A methionine on the loose N-terminal tail of the target lies between the heavy and light chains of an antibody Fv. Beyond this tail, the site continues over hydrophobic helical surfaces and a short polar loop. The target is a segment of Armadillo repeat-containing protein 1 from the turkey, Meleagris gallopavo. All structures and outcomes described here are predicted by computation, and none has been measured.

Target sequence: MNSTMSEEPDALSVVNQLRDLAADPLNRRAIVQDQGCLPGLILFLDHPSPPVVHSALLALRYLAECRANREKMKGELGMMLSLQNVIQK

Starting Fv: VH: QVQLQQSGPGLVKPSQTLSLTCGISGDSVSSTGSIWNWLRQSPSRGLEWLGRTFYYGSWNNDYAVSMKSRITINPDTSRNQFSLQLNSVTPEDTAVYYCARGKSIDGFPILFALDVWGRGTLVTVSS VL: QSVLTQPPSASGTPGQRVTISCSGSSSLVRTPGVNWYQQVPGKPPKLLIYYNSNRPSGVSDRFSGSKSGTSASLAISGLQSEDEADYYCEAYDLSLKTVVFGGGTKLTVL

Predicted starting complex, target first:
């Protein structure tokens, strides 16, 4: 008999955890190499809650402190922001 | 309701390749947010994760460090299933093998939990 | 060797509250979250708690989870005979891209 995940954790709890992980320099490359983390953090920049947006920005800032991450981050931010502008218009 | 149906032989000779298949109903192997895992369990080693495959913009595979040289996990979108191949087996690979769906939390593949499990397949490696 | 440590056994009587601990190195417990699984003999594991403290649909509110520092805890209140099972904690190691399970705790209901 299976138990299924029907509700997601609070967005602030999740983004704060990602921010705290990103604050550790040893995690920064692994976080960006995961296919979903950058797009997910970028989408949280459009979240209606200001604390969620703030923590997502801090997480992204920490990840950018790893120089090896910067080219991938530039590409993801540019593409995601372009898509968000088209959808919101 | 998501269900997983495992198939494959229960007896494999040493040095051969163990091959198992996991069929999926109620979900798609290519669904973003679903992560497809193989695990095994034995009395001596307990629960052991072997690897995963998932689609997020492209296909991704991650394998346990101890297994990387011998393991392949492949999705099959046309049959809506995913497979395990473990090469060069020894009697220490005897275990119950499970497939399991991981569901990503808030869309982050590094945040996932195994919410649907197959019934398990006992695989014995013996001459 | 497993880096998630659980006591090998736990016990209680019906109606009691029992806790099961899961401790690990800072690199593993620093992960995004800890999951818990229940395994009744002869059956596959079943997800019990995800992301530290969330219950999936179909899991009794007698089960709760928490995480503090380098350890996590599963609590079972109002212990019942059907709670007799093995319990596993699990976490994801970001740097190794590897899922790690604890060694399991066999819960006996006396």
């Amino acid at each position: 008999m299976n138990s299924t995940m029907s509700e997601e954790p609070d967005a602030l709890s999740v983004v704060n955890q990602l921010r705290d992980l990103a604050a550790d320099p040893l995690n920064r490359r692994a976080i960006v190499q995961d296919q979903g983390c950058l797009p997910g953090l970028i989408l949280f920049l459009d979240h209606p809650s200001p604390p969620v947006v703030h923590s997502a920005l801090l997480a992204l800032r920490y990840l950018a402190e790893c120089r090896a991450n910067r080219e991938k981050m530039k590409g993801e931010l540019g593409m995601m922001l372009s898509l968000q502008n088209v959808i919101q218009k | 309701q998501v269900q997983l149906q495992q198939s494959g032989p229960g007896l494999v000779k040493p040095s051969q390749t163990l091959s198992l298949t996991c069929g999926i109903s109620g979900d798609s192997v290519s669904s973003t947010g679903s992560i497809w895992n193989w695990l095994r369990q034995s009395p001596s080693r307990g629960l052991e994760w072997l690897g995963r495959t998932f689609y997020y913009g492209s296909w991704n595979n991650d394998y346990a460090v101890s297994m990387k040289s011998r393991i392949t996990i492949n999705p099959d979108t046309s049959r809506n299933q995913f497979s395990l191949q473990l090469n060069s087996v020894t009697p220490e690979d005897t275990a119950v093998y499970y497939c399991a769906r991981g569901k990503s939390i808030d869309g982050f593949p590094i945040l996932f939990a195994l919410d649907v499990w197959g019934r398990g397949t006992l695989v014995t490696v013996s001459s | 060797q497993s880096v998630l440590t659980q006591p090998p056994s736990a016990s209680g009587t019906p109606g009691q509250r029992v806790t099961i601990s899961c401790s690990g190195s800072s690199s593993l417990v620093r992960t995004p979250g800890v999951n818990w699984y229940q395994q009744v003999p002869g059956k596959p594991p079943k997800l019990l708690i995800y992301y530290n403290s969330n219950r999936p649909s179909g899991v009794s509110d007698r089960f709760s989870g928490s995480k503090s520092g380098t350890s996590a805890s599963l609590a079972i209140s109002g212990l019942q005979s059907e709670d007799e099972a093995d319990y596993y904690c699990e976490a994801y190691d970001l740097s190794l891209k590897t899922v790690v399970f604890g060694g399991g705790t066999k819960l006996t209901v006396l």

Heavy-chain residues carry the prefix H:, light-chain residues L:, and target residues none. Numbering is sequential along each chain and follows no antibody scheme. Each round is compared with the parent, the best design up to that point.

The first round changes L:proline 56 to tyrosine in CDR-L2, where the proline rests against Ser3 and Thr4. The variant ranks worse. It has no reliable pose, so the cause is uncertain, but a large, mobile ring may fit poorly beside the tail.

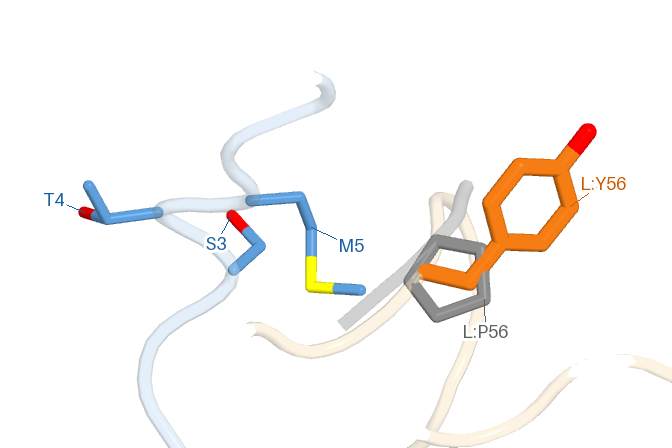
L:proline 56 to tyrosine near Ser3, Thr4 and Met5, with the old side chain gray, the new one orange and target residues blue. The close-ups each come from a single predicted structure, whose polar contacts are dashed; a bond that most other predictions lack is treated as absent in the text.

Round two combines H:phenylalanine 108 to tyrosine with H:isoleucine 110 to threonine, both in CDR-H3. The phenylalanine lies among Val14, Leu18, Cys37, Gly40 and Phe44, while the isoleucine touches Asp34 and Cys37. The modelled interface deteriorates, and the binder cannot be placed with confidence. Each mutation brings a hydroxyl to a largely nonpolar surface, and either could be responsible.

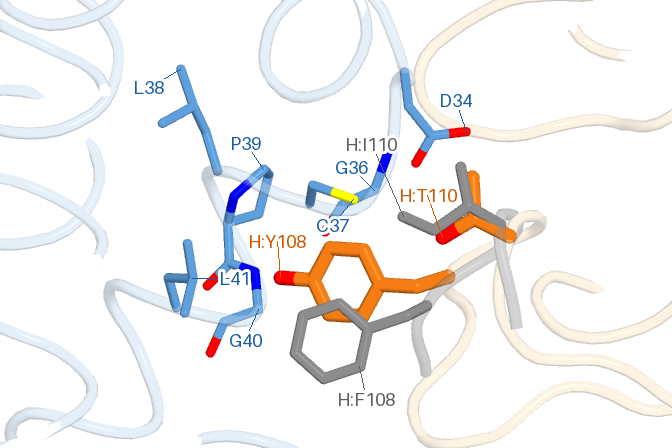
H:phenylalanine 108 to tyrosine and H:isoleucine 110 to threonine, overlaid on the parent's pose near Asp34, Cys37 and Gly40.

Next come H:lysine 103 to isoleucine in CDR-H3 and L:threonine 31 to valine in CDR-L1. The lysine lies against Met5 and hydrogen-bonds to its backbone, and the threonine's backbone bonds to Gln17. The ranking is essentially unchanged, so the parent stays. Isoleucine gives up the bond but touches Met1 as well as Met5, while valine keeps the Gln17 bond, which needs no side-chain hydroxyl. Contacts gained elsewhere may offset others lost at Ser3.

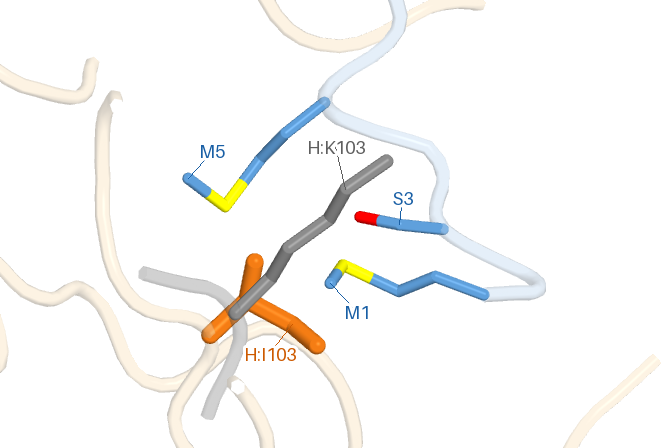
H:lysine 103 to isoleucine beside Met1, Ser3 and Met5.

Round four takes L:proline 32 to leucine. This CDR-L1 proline touches Leu21 and bonds through its backbone to Gln17. The variant ranks level with the parent and is set aside. Leucine spreads over Gln17, Leu18 and Leu21 but loses the hydrogen bond, apparently an even exchange.

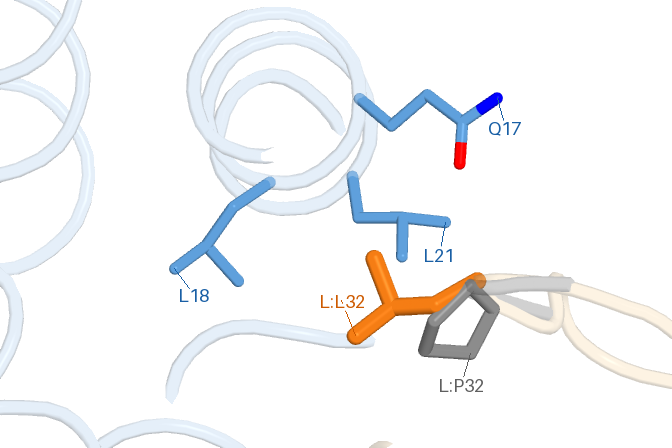
L:proline 32 to leucine facing Gln17, Leu18 and Leu21.

In round five the mutation is L:asparagine 52 to aspartate, at a CDR-L2 position with no persistent target contact. It ranks far worse, and no dependable pose emerges. The contacts do not explain this, although added negative charge may be unwelcome near the target's acidic N-terminal region.

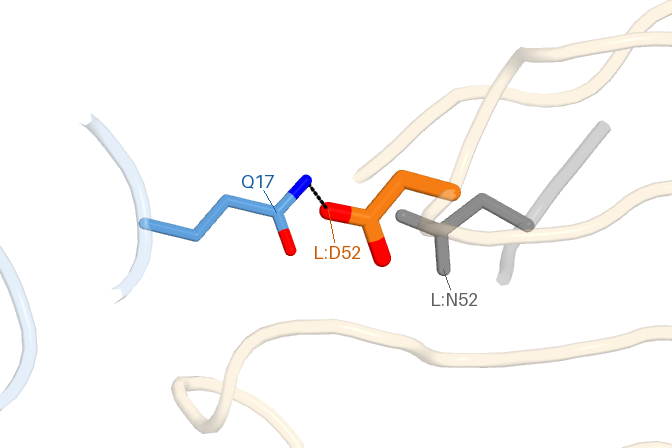
L:asparagine 52 to aspartate, shown with Gln17.

Round six changes H:proline 109 to tyrosine in CDR-H3, where the proline leans on Gly36. The modelled interface improves, and this variant becomes the parent. The backbones of both H:Tyr109 and H:Ile110 now hydrogen-bond to Asp34, although H:Lys103 loses its bond to Met5. Proline has no amide hydrogen and restricts the chain, so the benefit may come more from freeing the backbone than from adding a ring.

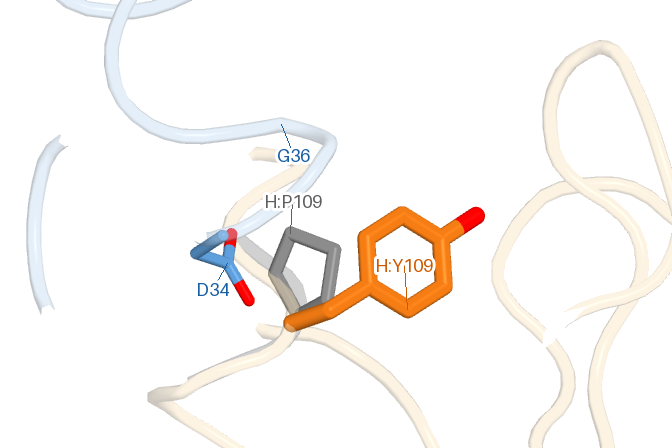
H:proline 109 to tyrosine next to Asp34 and Gly36.

Round seven tries L:threonine 31 to arginine, at the residue whose backbone bonds to Gln17. The result ranks far worse, with no trustworthy pose. Since the earlier variant with valine held this contact, the length or charge of arginine is a likelier problem than the missing hydroxyl.

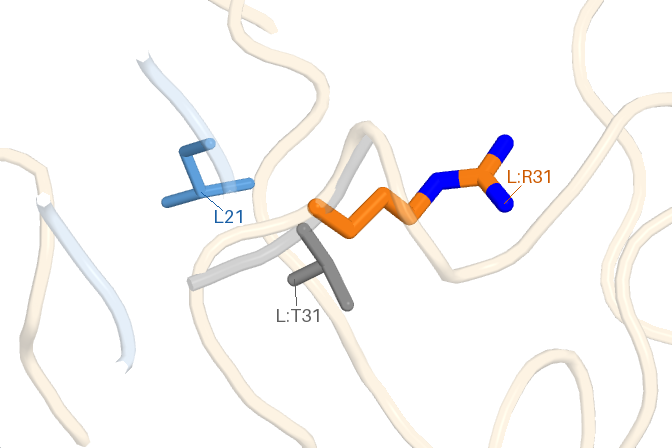
L:threonine 31 to arginine, shown with Leu21.

Round eight pairs H:aspartate 106 to tyrosine in CDR-H3 with L:leucine 94 to isoleucine in CDR-L3. The aspartate's backbone bonds to Glu8, which puts two negative side chains close together, and the leucine touches Leu21, Asn27 and Ala30. This design ranks far better, and both mutations are carried forward. Tyrosine keeps the Glu8 bond, lies against Glu8, Pro9, Ala11, Val14 and Phe44, and hydrogen-bonds to the backbone of Pro9 and Ala11. Isoleucine meets Leu21 and Ile31, and H:Lys103 regains its Met5 bond. Replacing charge repulsion with a well-seated ring is a plausible explanation, but the two mutations' contributions cannot be separated.

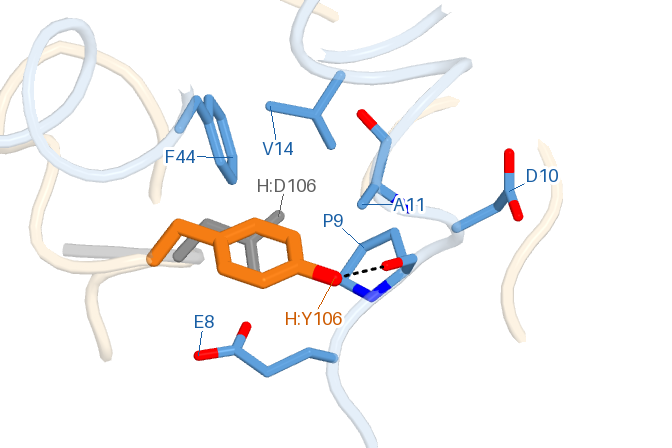
H:aspartate 106 to tyrosine among Glu8, Pro9, Ala11, Val14 and Phe44.

Round nine makes two mutations, H:lysine 103 to tyrosine and H:tyrosine 106 to phenylalanine. In the parent, the lysine bonds to the Met5 backbone, and the tyrosine both packs and hydrogen-bonds along the stretch from Glu8 to Ala11. The pair ranks worse. Both new rings pack where their predecessors did, but the hydrogen bonds from both positions vanish, as do light-chain contacts with Ser3. The earlier variant with H:Ile103 tolerated losing the Met5 bond, which casts suspicion on the missing hydroxyl at H:106 without clearing H:Tyr103.

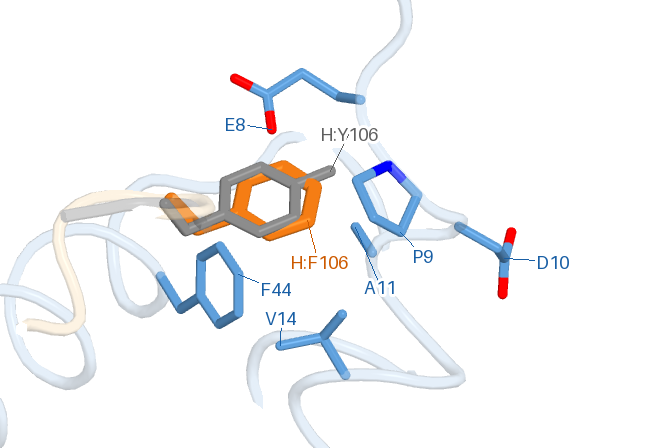
H:tyrosine 106 to phenylalanine among Glu8, Pro9, Ala11, Val14 and Phe44.

Round ten changes H:isoleucine 110 to leucine, at a residue that touches Asp34 and bonds to it through the backbone. The variant ranks better and takes over as parent. Leucine preserves both interactions and also reaches Ile31. Moving the branch one carbon outward seems to fit the same hydrophobic bulk more closely to the helix.

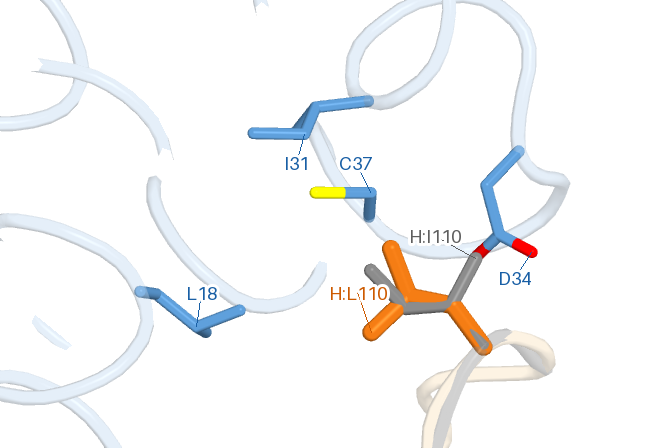
H:isoleucine 110 to leucine near Leu18, Ile31, Asp34 and Cys37.

Round eleven alters CDR-L3 with L:isoleucine 94 to proline and L:lysine 97 to glutamate. The isoleucine covers Leu21, Ala30 and Ile31, whereas the lysine only grazes Gln33. Here the modelled interface deteriorates. Proline merely brushes Asn27 and Ala30, and glutamate remains marginal at Gln33. Lost hydrophobic packing is the most visible cause, though the charge reversal may contribute.

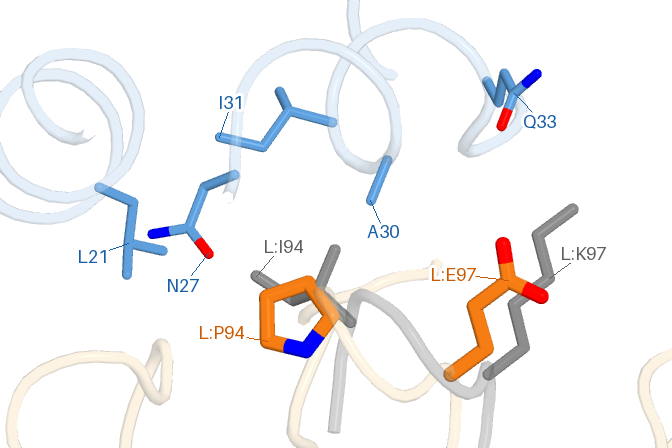
L:isoleucine 94 to proline and L:lysine 97 to glutamate near Leu21, Asn27, Ala30, Ile31 and Gln33.

In round twelve, H:aspartate 115 to glutamate lengthens a CDR-H3 residue that touches Thr4 and Met5 and bonds to the Met5 backbone. The ranking holds steady, and the parent is retained. Glutamate makes the same contacts, suggesting room for an extra methylene but no reward for it.

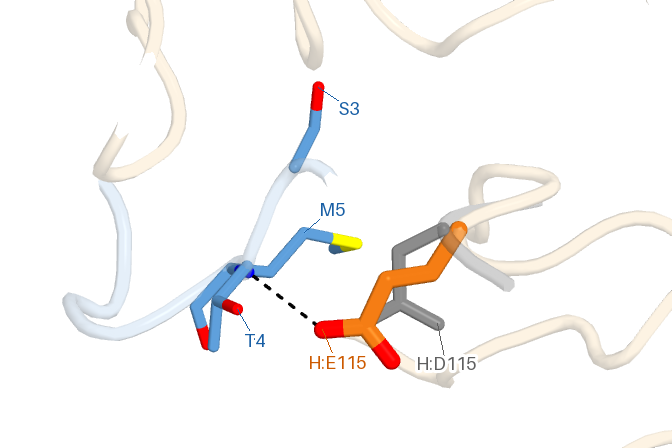
H:aspartate 115 to glutamate beside Ser3, Thr4 and Met5.

Round thirteen changes H:phenylalanine 108 to leucine, where the ring now contacts Leu18, Cys37, Gly40 and Phe44. The variant ranks about the same and is not adopted. Leucine keeps Leu18 and Cys37 while falling short of the others. Nonpolar contact at this spot appears to matter more than aromaticity.

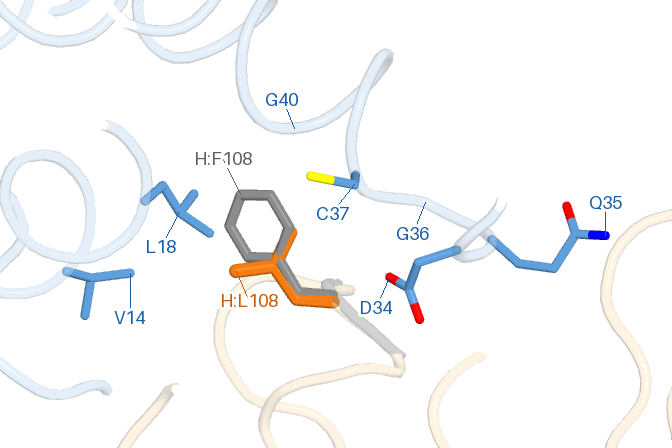
H:phenylalanine 108 to leucine near Val14, Leu18, Cys37 and Gly40.

Round fourteen tests H:aspartate 115 to proline, again at the residue that lies along Thr4 and bonds to Met5. There is no appreciable change, and aspartate stays. Proline retains only the packing against Met5, so neither the charge nor the hydrogen bond seems essential here.

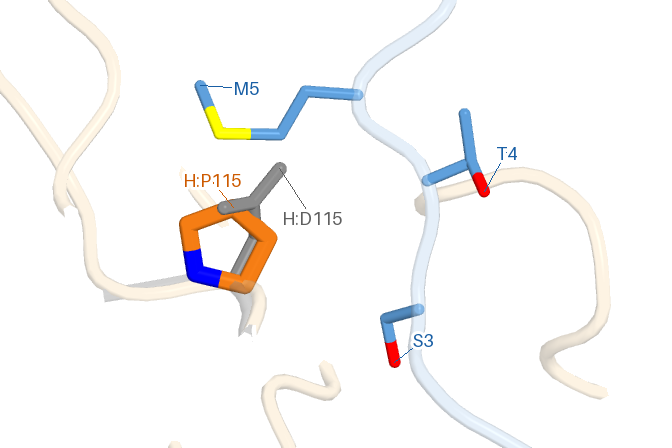
H:aspartate 115 to proline beside Ser3, Thr4 and Met5.

Round fifteen takes H:phenylalanine 54 to histidine in CDR-H2, where the ring rests on Gln35. The two designs rank alike, so the parent continues. Histidine replaces the packing with a hydrogen bond to Gln35, and H:Tyr109 loses touch with that residue. A bond that competes with water may be worth little more than the contacts it displaces.

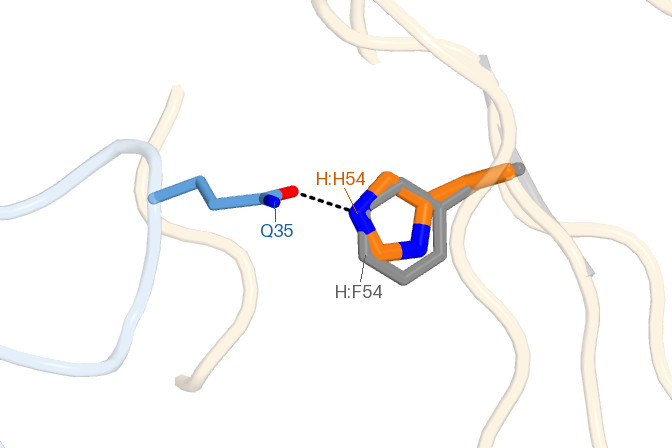
H:phenylalanine 54 to histidine next to Gln35.

Round sixteen combines L:tyrosine 51 to leucine with L:asparagine 54 to arginine in CDR-L2. The tyrosine covers Pro9, Ser13 and Val14 and bonds to both the side chain and backbone of Ser13, while the asparagine touches Pro9. The combination ranks worse. Arginine stays on Pro9 and forms a salt bridge with Asp10, but leucine, touching Pro9 and Gln17, abandons Ser13. The bonds from H:Tyr109 to Asp34 and L:Thr31 to Gln17 also disappear. The salt bridge probably cannot repay these losses, though neither mutation is tested alone.

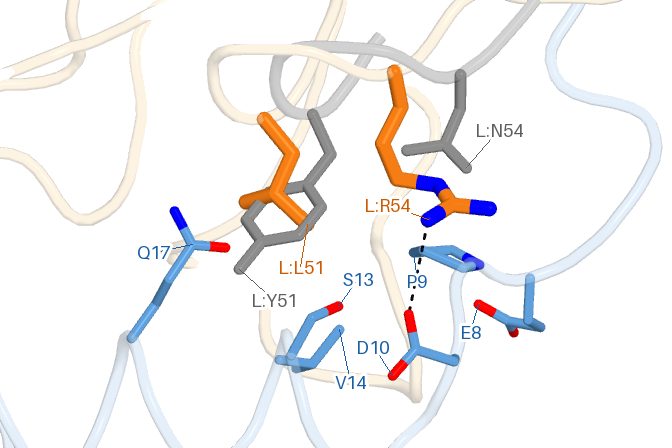
L:tyrosine 51 to leucine and L:asparagine 54 to arginine near Pro9, Asp10, Ser13, Val14 and Gln17.

Round seventeen changes H:tyrosine 106 to tryptophan and L:tyrosine 51 to glycine. Both tyrosines touch Pro9 and Val14, with the first bonding to Glu8, Pro9 and Ala11 and the second to Ser13. The modelled interface deteriorates. Tryptophan keeps most of the packing and the bonds to Glu8 and Pro9, but not the one to Ala11. Glycine makes no lasting contact, and H:Tyr109 again loses its Asp34 bond. Removing L:Tyr51 is common to this round and the previous one, which suggests that it matters, although tryptophan may share the blame.

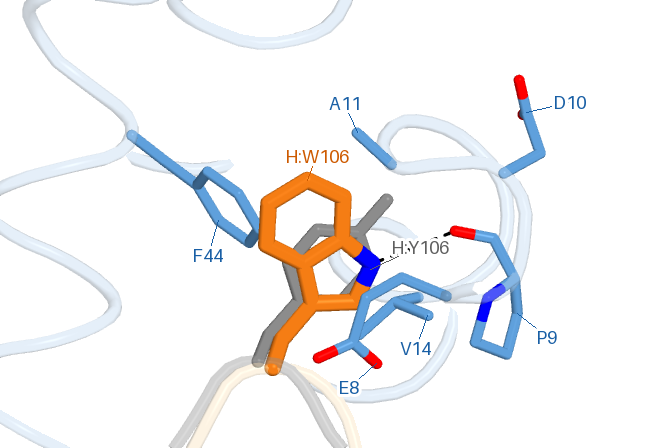
H:tyrosine 106 to tryptophan among Glu8, Pro9, Ala11, Val14 and Phe44.

The best design overall is the parent from round ten, carrying H:Tyr106, H:Tyr109, H:Leu110 and L:Ile94. It ranks far better than the starting Fv, and its interface is predicted with confidence.

Final Fv: VH: QVQLQQSGPGLVKPSQTLSLTCGISGDSVSSTGSIWNWLRQSPSRGLEWLGRTFYYGSWNNDYAVSMKSRITINPDTSRNQFSLQLNSVTPEDTAVYYCARGKSIYGFYLLFALDVWGRGTLVTVSS VL: QSVLTQPPSASGTPGQRVTISCSGSSSLVRTPGVNWYQQVPGKPPKLLIYYNSNRPSGVSDRFSGSKSGTSASLAISGLQSEDEADYYCEAYDISLKTVVFGGGTKLTVL

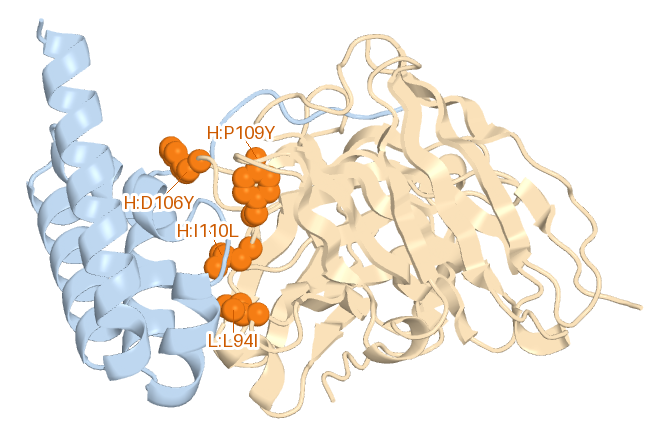
The whole final complex, with the target pale blue, the binder pale orange and side chains that differ from the start as orange spheres.

Against this target, the predictions favor tyrosines at H:106 and L:51, where rings can cover Pro9 and Val14 while hydroxyls find nearby polar partners. They favor nonpolar side chains on the helices: phenylalanine or leucine at H:108 for Leu18 and Cys37, leucine at H:110 for Ile31, and a branched residue such as isoleucine at L:94 for Leu21. At H:109 they prefer tyrosine to proline, probably for a backbone able to bond to Asp34. The positions at H:115 and H:54 are more permissive, while L:31 appears to need a small residue and L:56 does better with proline than with tyrosine.

The predictions argue against negative charge beside Glu8 or at L:52, and against arginine at L:31. With less certainty, because the mutations come in pairs, they also discourage adding hydroxyls at H:108 and H:110, putting proline at L:94, or giving up either of the tyrosines that flank Pro9.